# Designing a minibinder against a Rhizobium Imm6 family protein

The target was an immunity protein of the Imm6 family from Rhizobium.

Target sequence: MNLRTELTGLPPRKQARRLAAVAAFLLAHIAKSEIDATEAEAALAAIRGWGDGADLTGRYFSDLIYSEDERGTLRRLSEAAGKPSEDGWNALTTTTMYVAWLVFQETGEPMPSDVNEVGEDSLDLLDDQLAELG

Starting binder: SEELKEEADDLLDEVIDLIYKIGAESGINKGVKDATSVVFALVDKYKGDLEKLIAILKEIKDILEEVLEEVKKKSSN

A model of the two together, with the target as the first chain:
């Protein structure tokens, strides 16, 4: 499987629709060992929603990764998780960050520095993460 | 034609979605990578013959729907 080759020729919102399937798969993996997967559900809803045409901002996506306003962030959860759910949280974070990068480009919002370092190389990382899921 | 391209593309989306759903229901993560690789190899092989590609994707979709149903039955036991 090569997500870079499969996705980067598609319109950004279609890329997100394909990645919503990946995010749903990752949520199921996380939910096997996590009682509360609310943050994973939020990430899936955002990815699916934007892929389906919702008018979401890049900041909405970056807040899922970094903000602690209403709930934990994907980054904090991946750091606190042990195996086996850790691998799922890491992959979901990569997925969500890549979609954030797509959204920021479409909206023209100033990219945070962490998002600005995202690129198509993140899809290669995601491929490796999916292949190594326990 | 444009219509055939769109139909093949919609079927591909459905097939990929089914593969990930089966992976989620079965817990077989490695099978997802293998299955998506096979599907994309078929797309690449038949991209010059959209009618044949559509027929192949419909057959794969039917098979995957049956597999998903079987996996769901096992999960509910």
């Amino acid at each position: 499987m090569n997500l870079r080759t499969e996705l980067t020729g598609l319109p950004p919102r279609k890329q997100a629709r394909r990645l919503a399937a990946v995010a749903a798969f990752l949520l199921a993996h996380i939910a096997k060992s996590e009682i509360d997967a609310t943050e994973a559900e939020a990430a899936l809803a955002a990815i699916r929603g934007w892929g389906d045409g919702a008018d979401l901002t890049g900041r909405y996506f970056s807040d899922l990764i970094y903000s602690e306003d209403e709930r934990g962030t994907l980054r904090r959860l991946s750091e606190a998780a042990g195996k086996p759910s850790e691998d799922g949280w890491n992959a979901l974070t990569t997925t969500t960050m890549y979609v954030a990068w797509l959204v920021f480009q479409e909206t023209g919002e100033p990219m945070p520095s962490d998002v600005n370092e995202v690129g198509e190389d993140s899809l290669d990382l995601l491929d490796d993460q999916l292949a190594e899921l326990g | 034609s444009e219509e055939l391209k769109e139909e093949a593309d919609d079927l591909l989306d459905e097939v990929i979605d089914l593969i990930y759903k089966i992976g989620a229901e079965s817990g077989i993560n490695k099978g997802v990578k293998d299955a998506t690789s096979v599907v994309f190899a078929l797309v690449d092989k038949y991209k010059g013959d959209l009618e044949k590609l559509i027929a192949i994707l419909k057959e794969i979709k039917d098979i995957l729907e049956e597999v998903l149903e079987e996996v769901k039955k096992k999960s509910s036991n």

None of these binders was made or tested, so every structure and binding effect here is a prediction.

## L12I/F40R

In the L12I/F40R mutant, predicted recognition of the target was poorer. The starting binder had rested L12, on its first helix, against target R18, and F40, on its second, against target E6. Arginine might have paired with that glutamate, but the mutant had no reliable pose, leaving the cause unclear.

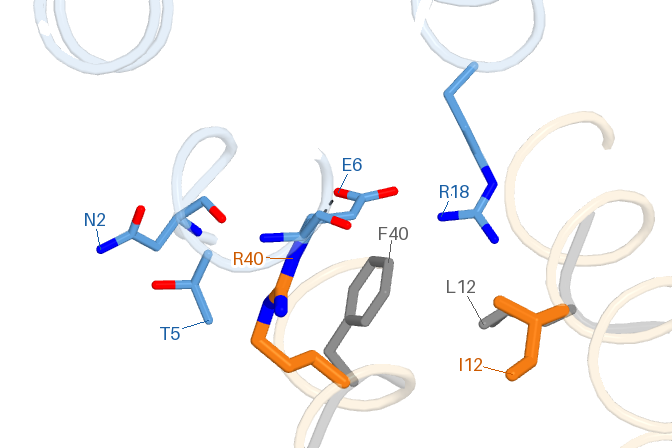
F40R and L12I near target N2, T5, E6 and R18, with old side chains in gray, new ones in orange and target residues in blue. Each close-up shows one of several predicted models, with close polar atoms joined by dashes; the text follows the consensus of the predictions, so the two can differ.

## D17F/F40L

With D17F/F40L, modelled affinity slipped. Binder D17 had only grazed target A21. The changes put a bulky ring there and removed the ring lying against target E6, but no trustworthy pose emerged to show which mattered.

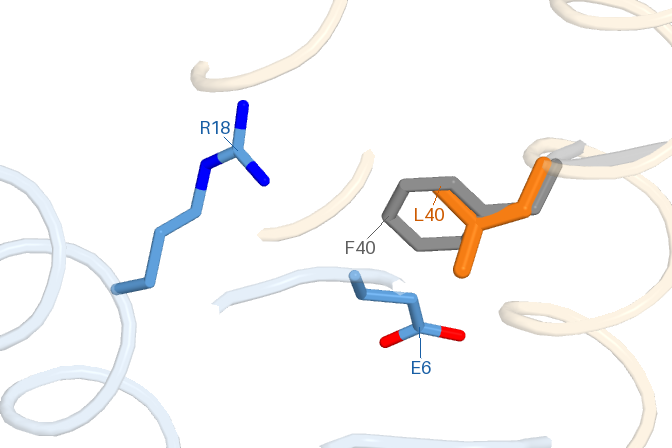
F40L near target E6 and R18, overlaid on the earlier pose.

## L12F/A24V

Computed binding went down with L12F/A24V. Both changes enlarged first-helix side chains that already touched the target, L12 at target R18 and A24 at target F25. Crowding was possible, though the mutant's placement was too uncertain to tell.

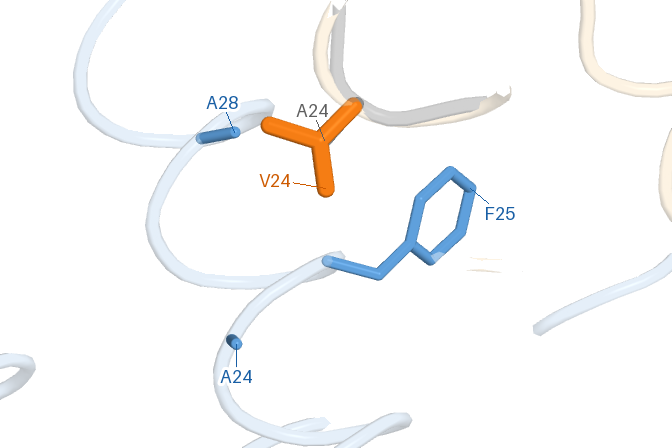
A24V near target A24, F25 and A28, overlaid on the earlier pose.

## K33R/F40Y

K33R/F40Y seemed to help predicted binding. On the second helix, K33 had lain against target M1 and A131, whereas arginine formed a salt bridge with target D127 and leaned on L130. Binder Y40 kept the contact with target E6, added M1 and hydrogen-bonded to R18.

Tyrosine preserves the ring while offering a hydroxyl, which plausibly suited these charged neighbors. The gain belonged to the pair, and this mutant became the incumbent.

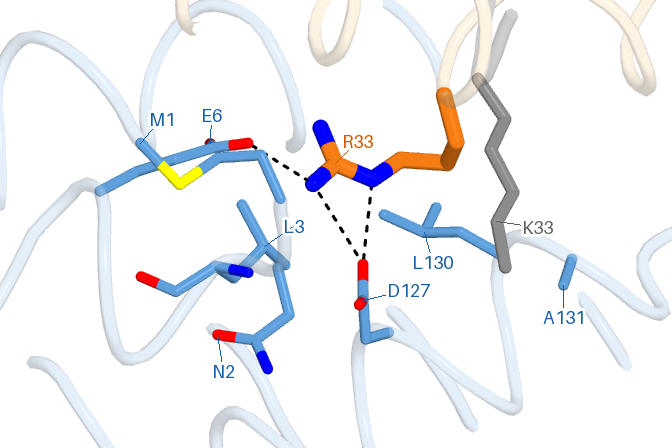
K33R among target M1, N2, L3, E6, D127, L130 and A131.

## Y20V

In the Y20V mutant, predicted recognition was far poorer. Binder Y20 had reached from the first helix across target A21, V22 and F25. Valine was probably too short to cover that hydrophobic patch, and the binder no longer settled into a dependable pose.

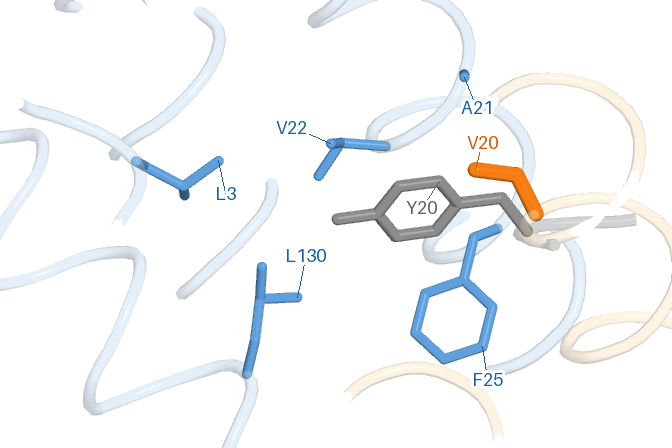
Y20V near target L3, A21, V22, F25 and L130, overlaid on the earlier pose.

## N29Y

With N29Y, modelled affinity climbed sharply. Early in the second helix, asparagine had touched target F25 and L133. Tyrosine spread across target F25, D127, L130 and A131 and hydrogen-bonded to D127, apparently suiting a greasy surface with an acid at its edge.

Elsewhere, target R18 gained a contact with binder I16 and lost those with D9 and L12. N29Y joined the incumbent.

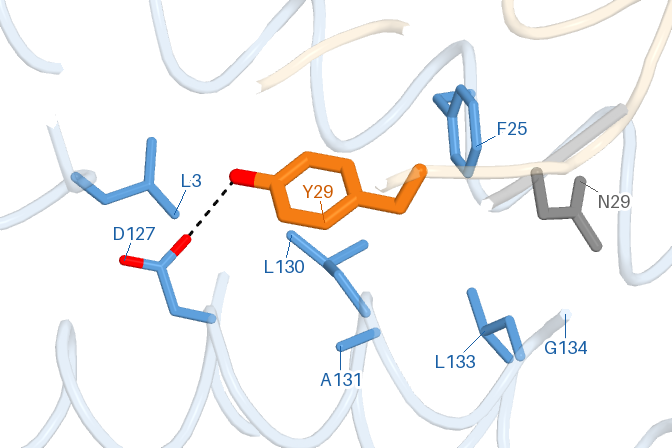
N29Y among target L3, F25, D127, L130, A131, L133 and G134.

## R33Q/Y40R

Computed binding went down steeply with R33Q/Y40R. In the incumbent, R33 now bonded to the backbone of target M1 and paired with E6, while glutamine hardly reached M1. Binder R40 made its own salt bridge to target E6, but placed a positive charge beside R18, where tyrosine had made a hydrogen bond.

The binder shifted, and its Y20 lost target V22 and F25. Repulsion and the lost anchoring may both have contributed.

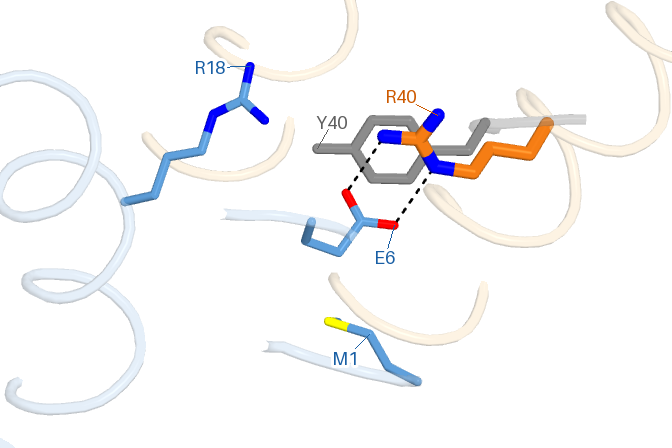
Y40R beside target M1, E6 and R18.

## A24G/S37D

A24G/S37D appeared to help modelled binding. Near the end of the first helix, A24 had touched target F25. With glycine there, the backbones of binder G24 and E25 hydrogen-bonded to target K32. Further back, binder D13 met target R17, and D17 formed a salt bridge with it.

On the second helix, D37 kept serine's hydrogen bond to the target M1 backbone. Losing a methyl group may have let the first helix settle closer, but neither change was tried alone. Both were carried forward.

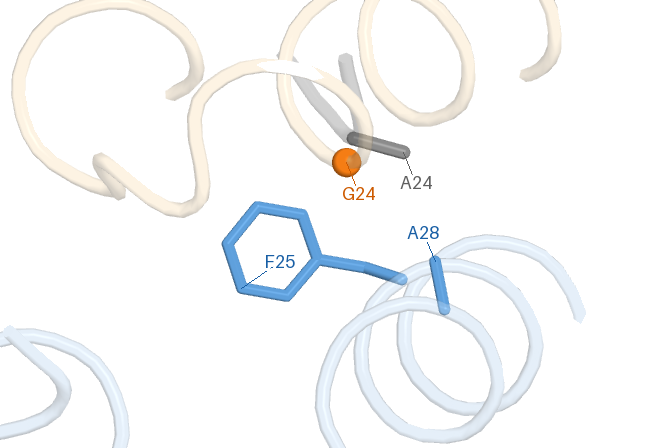
A24G beside target F25 and A28.

## D49N/A55E

In the D49N/A55E mutant, predicted recognition was essentially intact. Binder position 49 sat in a loop and 55 in the third helix, and neither touched the target consistently before or after. The incumbent stayed.

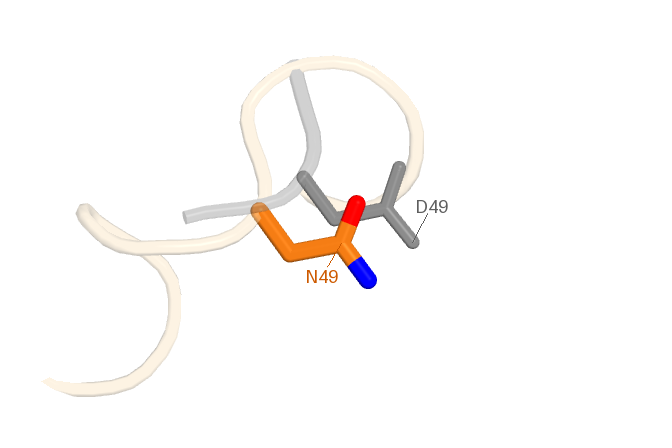
D49N, with no target residue close enough to draw.

## D13E/Y29A

With D13E/Y29A, modelled affinity fell a long way. Binder D13 had bridged target K14 and R18, while the longer glutamate paired with R17 instead. Binder A29 touched target F25 and L133 but lost tyrosine's hold on D127 and L130.

The salt bridge from binder D17 to target R17 also disappeared. Given the earlier gain from tyrosine, its removal was a likely contributor.

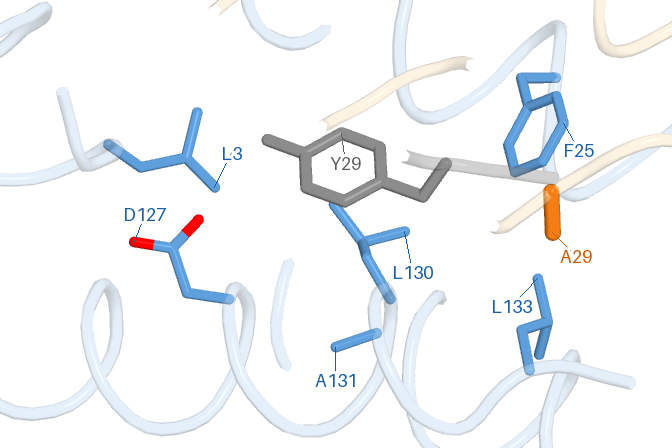
Y29A among target L3, F25, D127, L130, A131 and L133.

## D9E/Y20F

Computed binding dropped sharply with D9E/Y20F. Binder D9 had paired with target K14, but glutamate found no lasting partner. The pose moved, and binder F20 lay against target L3, E6, R18 and A21, away from V22 and F25. Binder G24 also lost its bond to target K32. Both changes were chemically conservative, and either could have prompted the shift.

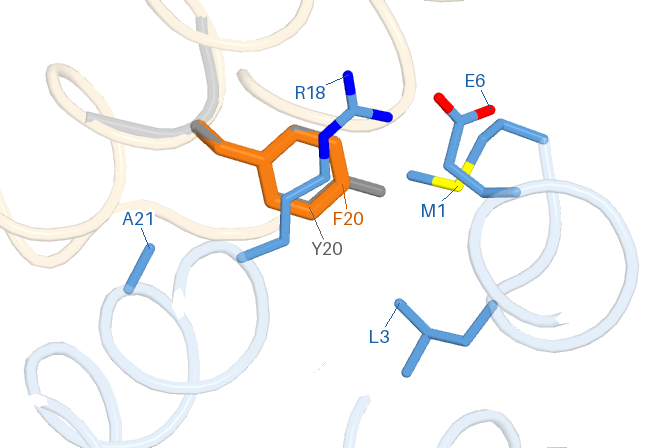
Y20F near target M1, L3, E6, R18 and A21, with the old binder overlaid on the new pose.

## D17V

D17V looked very damaging to predicted binding. Aspartate had formed a salt bridge with target R17, whereas valine only brushed A21. Binder D13 lost its contact with target R17, and both backbone bonds to target K32 vanished. This single change suggested that the charge pair helped seat the whole first helix.

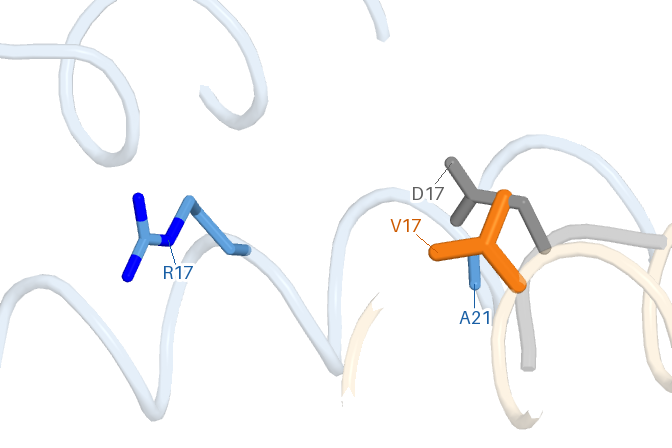
D17V beside target R17 and A21.

## S76A

In the S76A mutant, modelled recognition was about the same. Neither serine nor alanine, in the binder's tail, made a persistent target contact, and the change was not kept.

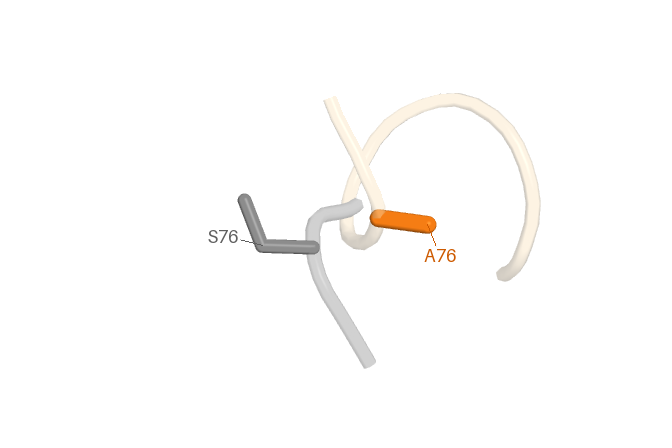
S76A, with no target residue within drawing range.

## K45E/V67I

With K45E/V67I, predicted affinity was roughly preserved. These positions, on the binder's second and third helices, stayed out of regular contact with the target, which probably explained why even a charge reversal mattered little. The incumbent remained.

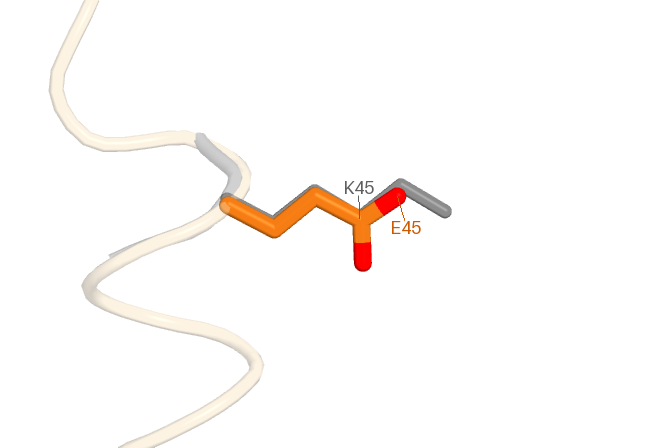
K45E, with no target residue near enough to show.

## Y29N/A55E

Computed binding went down heavily with Y29N/A55E. The restored asparagine touched target F25 and L133 and bonded to the L133 backbone, but gave up D127 and L130. The first helix also lost contacts with target R17 and R18. Binder E55 again had no steady partner and had been tolerated in an earlier pair, so the missing tyrosine was the likely cause.

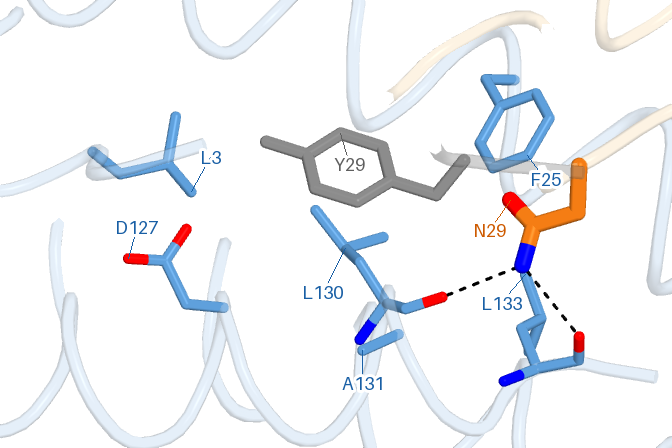
Y29N among target L3, F25, D127, L130, A131 and L133.

## L12V/Y29I

L12V/Y29I seemed to hurt modelled binding badly. Binder V12 scarcely reached target R18, which leucine had rested against. Binder I29 touched target F25, L130 and G134 but could not hydrogen-bond to D127.

Binder R33 paired with target D127 and D9 with target R18, while binder I16 and V32 lost their packing. Hydrophobic bulk alone may not have replaced tyrosine, although the shorter side chain at 12 could share the blame.

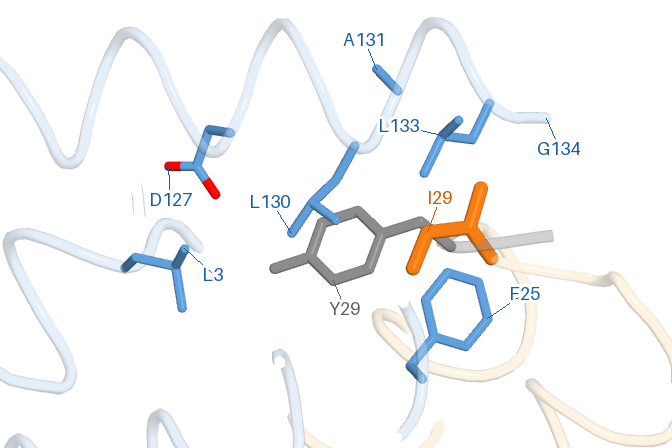
Y29I among target L3, F25, D127, L130, A131, L133 and G134.

## D17N/Y20F

In the D17N/Y20F mutant, predicted recognition was much poorer. Neutral N17 lost the salt bridge to target R17, and binder F20 kept target A21 and V22 but lost F25. The backbone bonds to target K32 disappeared, as with D17V, suggesting that the lost charge mattered again. The cost of removing tyrosine's hydroxyl could not be separated out.

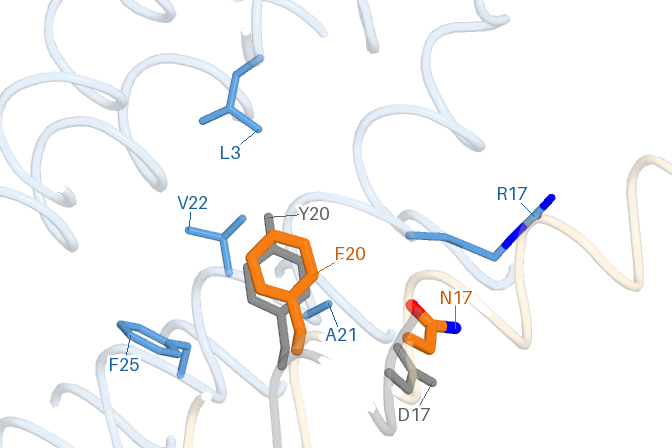
Y20F and D17N near target L3, R17, A21, V22 and F25.

## The final design

The best design carried A24G/N29Y/K33R/S37D/F40Y. It had a confidently modelled interface and was predicted to bind far better than the starting binder.

Final sequence: SEELKEEADDLLDEVIDLIYKIGGESGIYKGVRDATDVVYALVDKYKGDLEKLIAILKEIKDILEEVLEEVKKKSSN

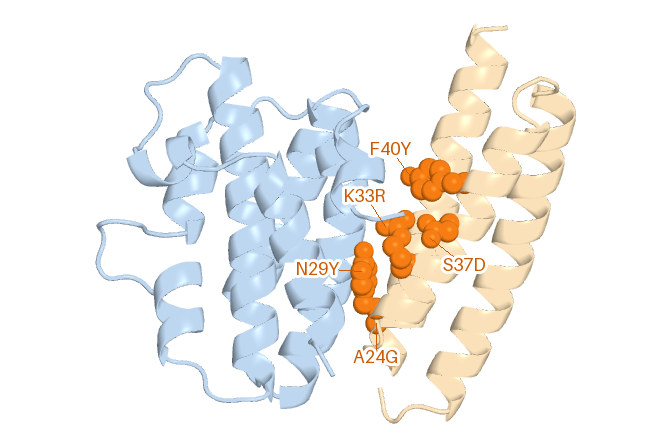
The final complex, with the target in pale blue, the binder in pale orange and side chains that differ from the start as orange spheres.

## What this target wants

The predictions favored an acidic first helix facing the target's basic residues: binder D9 at K14, D13 at K14 and R18, and especially D17 at R17. Binder L12 and I16 packed against target R18. Further along, Y20 covered target A21, V22 and F25, and glycine at 24 accompanied backbone bonds to target K32.

On the second helix, the clearest preference was tyrosine at 29, touching target L130 and bonding to D127. Binder V32 supplied hydrophobic contact with target F25. Around target M1 and E6, the models favored R33, a hydrogen-bond acceptor at 37, and Y40, whose hydroxyl also reached target R18.

The predictions argued against shrinking Y20 or Y29 and against neutralizing D17. Arginine at 40, phenylalanine at 20, replacements for L12 and glutamate at 9 or 13 also warranted caution, though each appeared only alongside another change. Changes away from the interface made little computed difference.